Nanobody substitutions against a gammaproteobacterial response regulator

The target was a response regulator from Gammaproteobacteria: MAKEYILCVDDDRTILMSLRAQLKRQYGERYSYEIAESAEEAWEIIEDAFADGDKVDVVISDWLMPEVKGDQFLIDLHGKYPEIIKIMLTGQADQVAIERSERDANLAACFSKPWTVADIAEAIEHAKLEKIA

The starting nanobody, numbered sequentially rather than by an antibody scheme: QVQLQESGGGLVQSGGSLRLSCAASRNSDSINGAGWYRQAPGNQRELVASISYDGITDYVDSVKGRFTISRDIAENTVYLQMNSLNPEDTAVYYCKGTFKGPNIILFYWGKGTQVTVSS

Here is the predicted structure of the unmutated complex.
Amino acid sequence: MAKEYILCVDDDRTILMSLRAQLKRQYGERYSYEIAESAEEAWEIIEDAFADGDKVDVVISDWLMPEVKGDQFLIDLHGKYPEIIKIMLTGQADQVAIERSERDANLAACFSKPWTVADIAEAIEHAKLEKIA
Amino acid sequence: QVQLQESGGGLVQSGGSLRLSCAASRNSDSINGAGWYRQAPGNQRELVASISYDGITDYVDSVKGRFTISRDIAENTVYLQMNSLNPEDTAVYYCKGTFKGPNIILFYWGKGTQVTVSS
């Protein structure tokens, strides 16, 4: 049976471990939960999953990462895998920059602190309903 | 739960007009910003017109002067007035709404409405 992944991308490993643990509590065995510390590592995980016949269902990415910013990563991801649900986490409140990134990456949601996994899960489920409809 | 629904699509002759509407299911969930997109078969979905939360509008060059996006805050509804339609405007038209909360910005798509312009 093909695995479905939620992938979290952030250069801060402490955030990644916390987010993964909370997502696993929220969704249990429904998904496989992967973490990536960079856009390059994220691409390796995504490409390997699809090459294995698995599916990356959701990508949750931080906005500010060294080398490749999260918005550029998610824009590129939308170009190759448009069906992946894309969510951005940010410490920024610049609405103009967020609106540009959303438009180009087709984000389901953008969260600033404080956020909860329950809110992230609600955004995921709404995005899934839009795809079925 | 917020849902967006488009209406006003249909078949129209070249040179004709249509007015598309996009409404949120709940009046308490104000549309902060919005855009209209269109998708012809085999093509990517493309932005046609947008209106920011502060009312600034923008249009793709091919519809400037013919299409007008507007928002009725009291009715929580976004409109696209389409005049001087031609067959190249044939597409499924989608509304995309921006909903801002204290720590979250949500981006919801409507289901789409078909616009067909006959020659």

All structures and effects on binding described here came from computational prediction, not from experiments.

The first design, S52Y in CDR2, was predicted to boost binding greatly. The starting nanobody could not be placed reliably on the target, but now Y52 lay against target helix residues E99 and R100. A broad ring can cover the hydrocarbon stems of such charged side chains, which may have supplied an anchor that serine could not. This design became the parent.

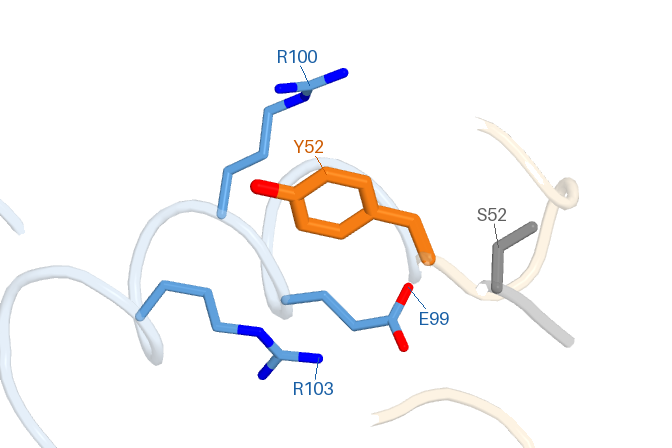
S52Y near target E99, R100 and R103, with the old side chain gray, the new one orange and target residues blue. Throughout, dashed lines are the polar contacts of just the one model drawn; some don't hold up in repeat predictions, and the text doesn't count them.

With N103G and I104K in CDR3, the modelled interface improved. G103 kept the backbone pairing with target S112, trading asparagine's hydrogen bond to the target P114 backbone for another bond to S112. K104 rested on target F111, as isoleucine had, and added a salt bridge to target D119. Either substitution could have been responsible, and both were carried forward.

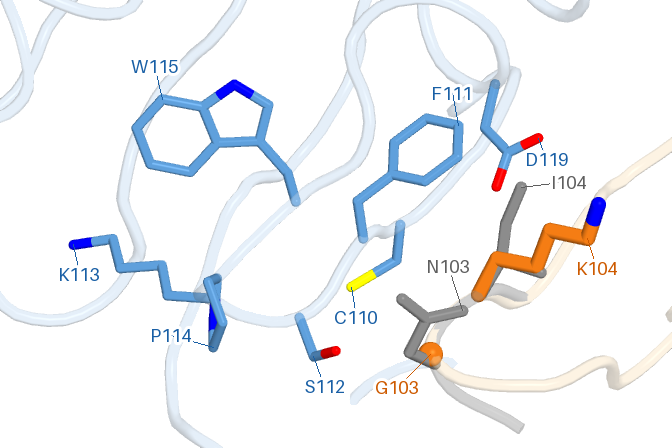
N103G and I104K beside target F111, S112, P114 and D119.

F107L in CDR3 was predicted to diminish binding sharply. The parent's F107 touched target I98, E102, L107, A108 and A109, where the helix, a loop and a strand come together, and its backbone paired with A108. With leucine, no dependable binding mode emerged. Hydrophobicity alone apparently could not replace the large, flat ring, so phenylalanine stayed.

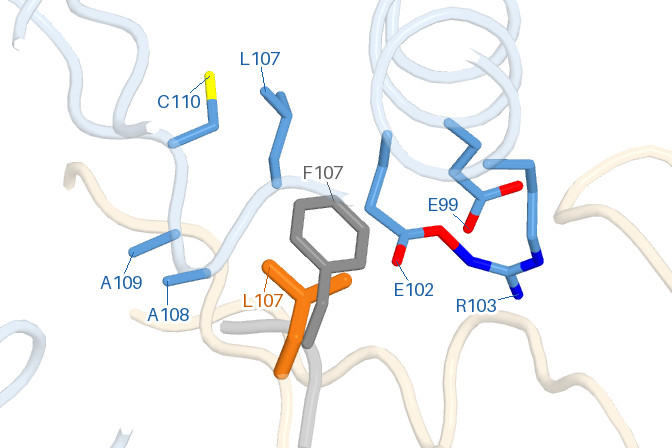
F107L among target E102, L107, A108 and A109.

The modelled interface deteriorated badly with G35H in CDR1 and K96E in CDR3. The parent's K96 formed a salt bridge with target E102 and hydrogen bonds to target N106 and the L107 backbone. Glutamate lost these and put two negative charges together. H35 reached target E102 and R103, where glycine had only grazed R103, but binder S50 lost its bond to R103. Charge reversal was the likelier culprit, though it was not tested alone.

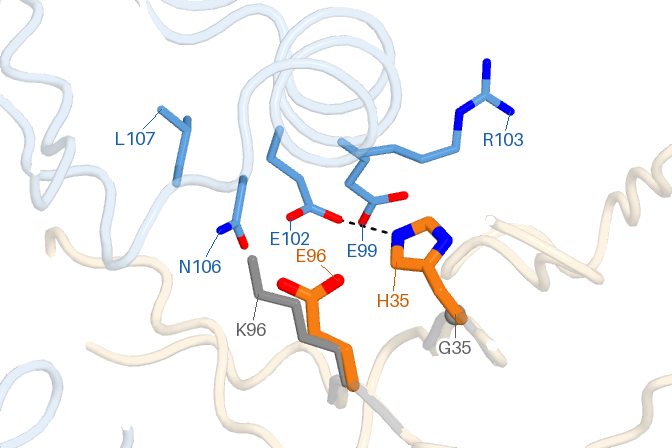
G35H and K96E near target E102, R103, N106 and L107.

G103I on its own was predicted to diminish binding greatly. The hydrogen bonds to target S112 survived, yet binder I105 lost touch with target Q95, and binder F107 with target I98. A bulky, branched residue may have shifted CDR3 enough to loosen its neighbors. The parent kept glycine.

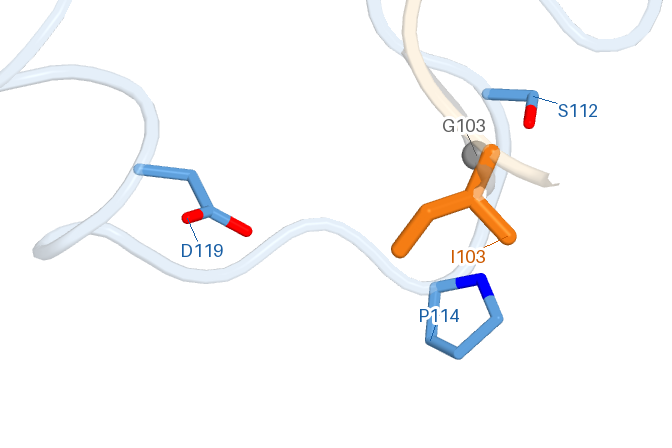
G103I beside target S112, P114 and D119.

I56S in CDR2 was predicted to boost binding. Both isoleucine and serine only brushed target R100, although binder Y52 now also reached target V96. A small polar residue may have suited this charged edge and let the loop settle, but the contacts explained little. The substitution joined the parent.

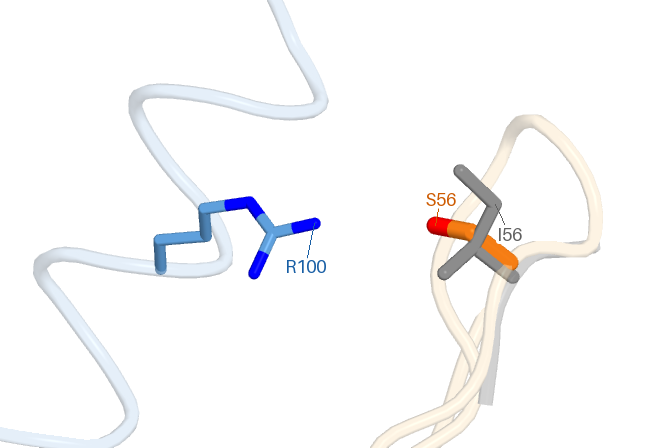
I56S next to target R100.

Combining F107I and Y108H in CDR3 made the modelled interface deteriorate severely. Isoleucine lost the ring's contacts with target I98 and L107 and the backbone pairing with A108, while binder K96 lost its bonds to the target loop. H108 stayed against target H126 and gained a hydrogen bond to it. Given the leucine result, suspicion fell mainly on position 107, and neither substitution was kept.

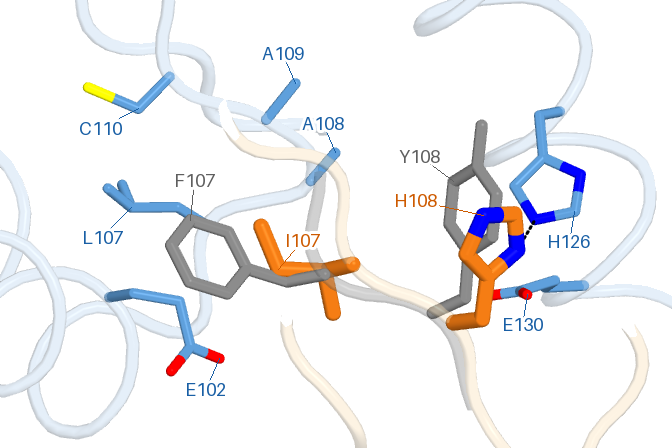
F107I and Y108H with target E102, L107, A108, A109 and H126.

Y53S in CDR2 left predicted binding about the same. Serine gave up tyrosine's contact with target Q95, kept the backbone bond to target E99 and added a side-chain bond to it. Binder K100 now reached Q95 and S56 bonded to target R100, but Y52 slipped off target V96. Gains and losses seemed to cancel, and the parent was unchanged.

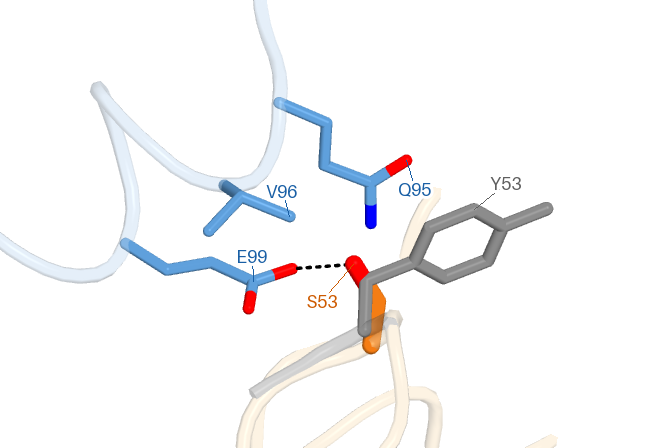
Y53S near target Q95, V96 and E99.

D54F in CDR2 together with F107Q was predicted to diminish binding drastically. The parent's D54 had lain against target V96 and its F107 had filled the helix-loop junction, but the variant could not be positioned with any certainty. A flexible polar amide was probably a poor stand-in for the ring, which left the effect of D54F unknown.

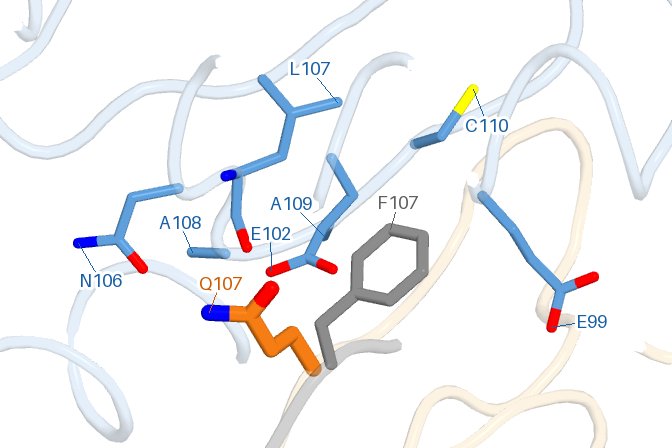
F107Q laid onto the parent's pose, near target E102, L107, A108 and A109.

The modelled interface also deteriorated greatly with Y53H and K96L, again leaving no trustworthy pose. Leucine could supply neither lysine's salt bridge to target E102 nor its hydrogen bonds to the target loop. Since position 53 had already tolerated serine, losing the lysine was the more plausible cause.

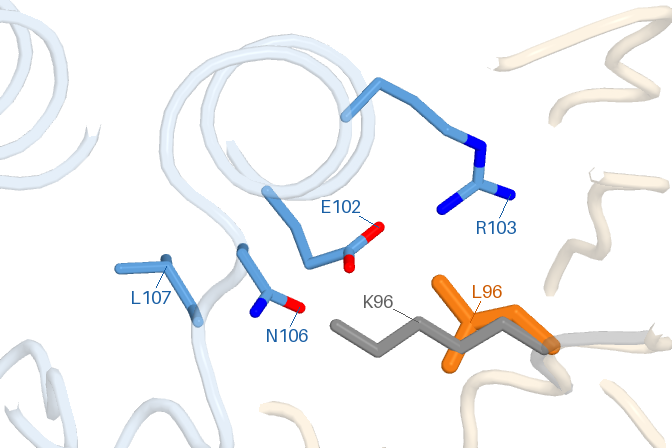
K96L laid onto the parent's pose, near target E102, N106 and L107.

Y53S paired with K100H in CDR3 was predicted to boost binding. S53 again made two hydrogen bonds to target E99. The parent's K100 had scarcely reached target Q95, whereas H100 lay against it and also bonded to E99. Binder Y37 gained a bond to the target R103 backbone, S56 bonded to target R100, and F107 touched E99. Because Y53S alone had been neutral, histidine appeared to make the difference, at least alongside serine. Both entered the parent.

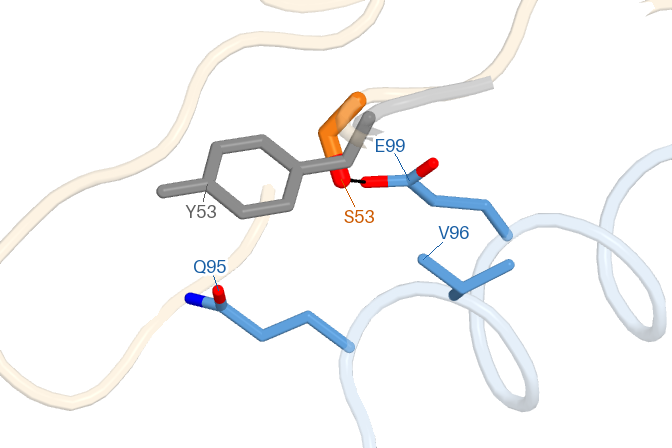
Y53S, from the design that also carried K100H, near target Q95, V96 and E99.

A34E in CDR1 was predicted to diminish binding substantially. The backbone of A34 had hydrogen-bonded to target R103, but glutamate made no lasting target contact despite its complementary charge. R103 lost its bonds to binder Y37 and S50 and engaged Y52 and D58 instead. The longer side chain probably disturbed the arginine's seat, so alanine stayed.

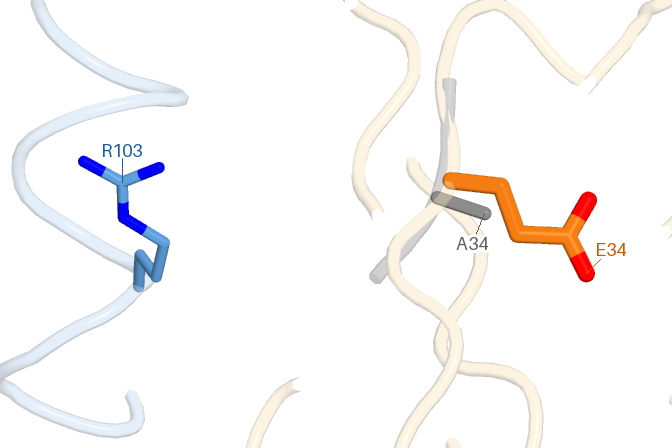
A34E beside target R103.

With S53Q and G103P, the modelled interface deteriorated markedly. Q53 gained contact with target Q95 but lacked serine's side-chain bond to target E99, and binder H100 and F107 lost E99 too. Proline preserved the bonds to target S112, as isoleucine had. Its rigidity may have strained CDR3, although the two effects could not be separated.

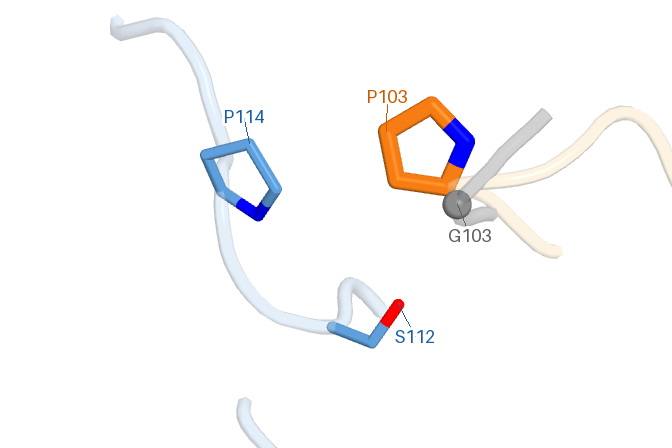
G103P beside target S112 and P114.

I51L in CDR2 made no real difference to predicted binding. Both residues bonded to target R103 through the backbone, which presumably made a similar side chain easy to accept. The parent retained isoleucine.

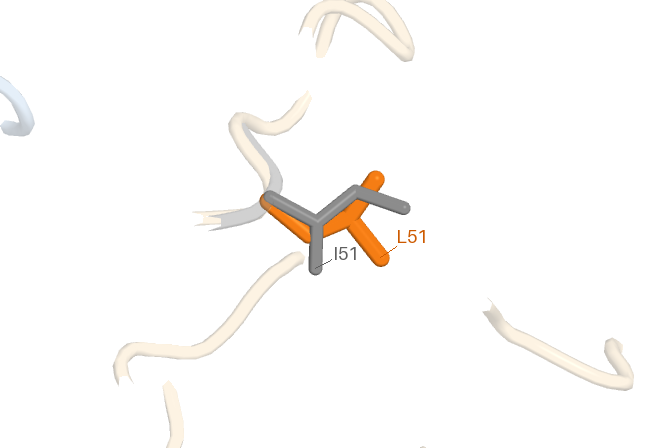
I51L, with no target residue close enough to be drawn.

A34Q with H100Q was predicted to diminish binding greatly. Q100 hydrogen-bonded to target Q95 but lost histidine's bond to target E99. Q34 reproduced the glutamate pattern, with target R103 losing its bonds to the backbone at 34 and to binder Y37 and S50. Seeing this with a neutral residue suggested that size was the trouble at 34, though H100Q may have added to the loss.

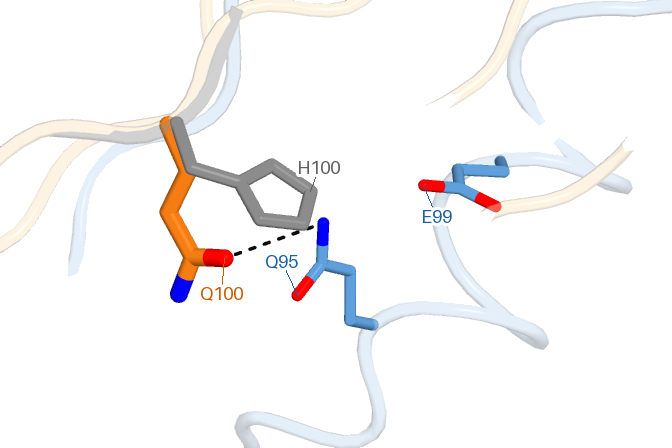
H100Q near target Q95 and E99.

The modelled interface held roughly steady with D58E in CDR2 and K104T. E58 preserved the salt bridge to target R100, while T104 stayed on target F111 but lost the bridge to target D119. That bridge therefore looked dispensable, unless E58 compensated for it. Neither substitution was adopted.

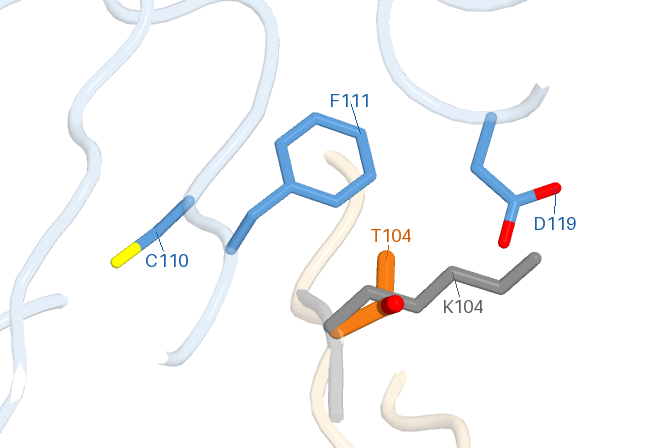
K104T near target C110, F111 and D119.

F107Y was predicted to diminish binding sharply. Tyrosine kept most of the ring's contacts and the backbone pairing with target A108, but lost target E99, while binder Y52 lost target V96. The added hydroxyl may have been hard to accommodate, though these modest contact changes did not fully explain so large a drop.

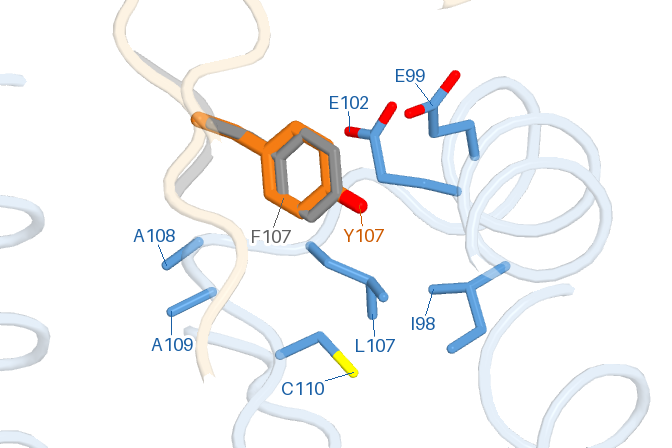
F107Y among target E99, E102, L107, A108 and A109.

Y52W with D58Q made the modelled interface deteriorate. Tryptophan still covered target E99, R100 and R103 but missed V96. Q58 exchanged the salt bridge to R100 for a hydrogen bond to R103, and binder Y37 lost its bond to that residue's backbone. Either the larger ring or the missing charge could have been costly, and the parent stood.

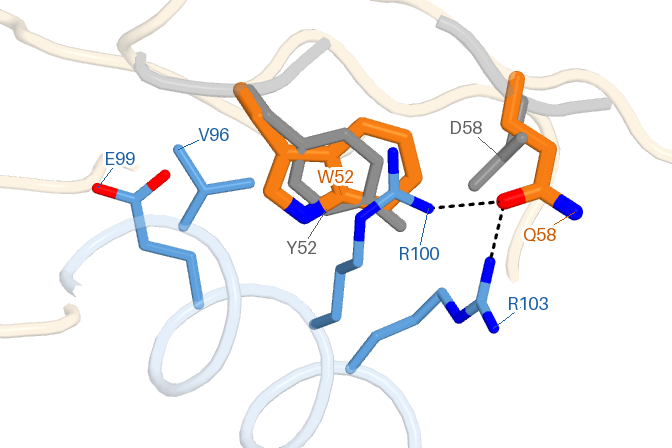
Y52W and D58Q near target V96, E99, R100 and R103.

The best design overall carried S52Y, Y53S, I56S, K100H, N103G and I104K. It had a confidently modelled interface and was predicted to bind far better than the start.

Its sequence was: QVQLQESGGGLVQSGGSLRLSCAASRNSDSINGAGWYRQAPGNQRELVASIYSDGSTDYVDSVKGRFTISRDIAENTVYLQMNSLNPEDTAVYYCKGTFHGPGKILFYWGKGTQVTVSS

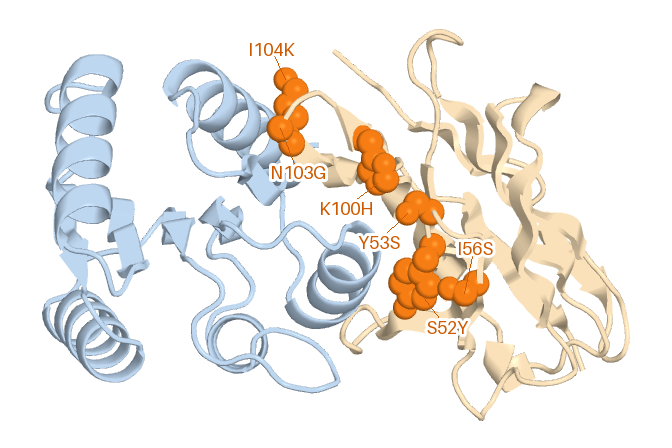
The final complex, with the target pale blue, the binder pale orange and the side chains that differ from the start as orange spheres.

Along the target helix from Q95 to R103, the predictions favored a binder with tyrosine at 52 as a broad contact surface, serine at 53 with histidine at 100 to hydrogen-bond target E99, and serine at 56 with an acid at 58 facing target R100. Target R103 appeared to need a small residue at binder position 34, preserving its bonds to binder Y37 and S50.

At the adjoining loop and strand, they favored phenylalanine specifically at binder 107, lysine at 96 for target E102 and N106, and glycine at 103 in a CDR3 whose backbone paired with target A108, C110 and S112. Binder positions 51 and 104 looked more forgiving. The changes to avoid, by these predictions, were replacing F107, removing the positive charge at 96, lengthening residue 34, and putting a branched or rigid residue at 103.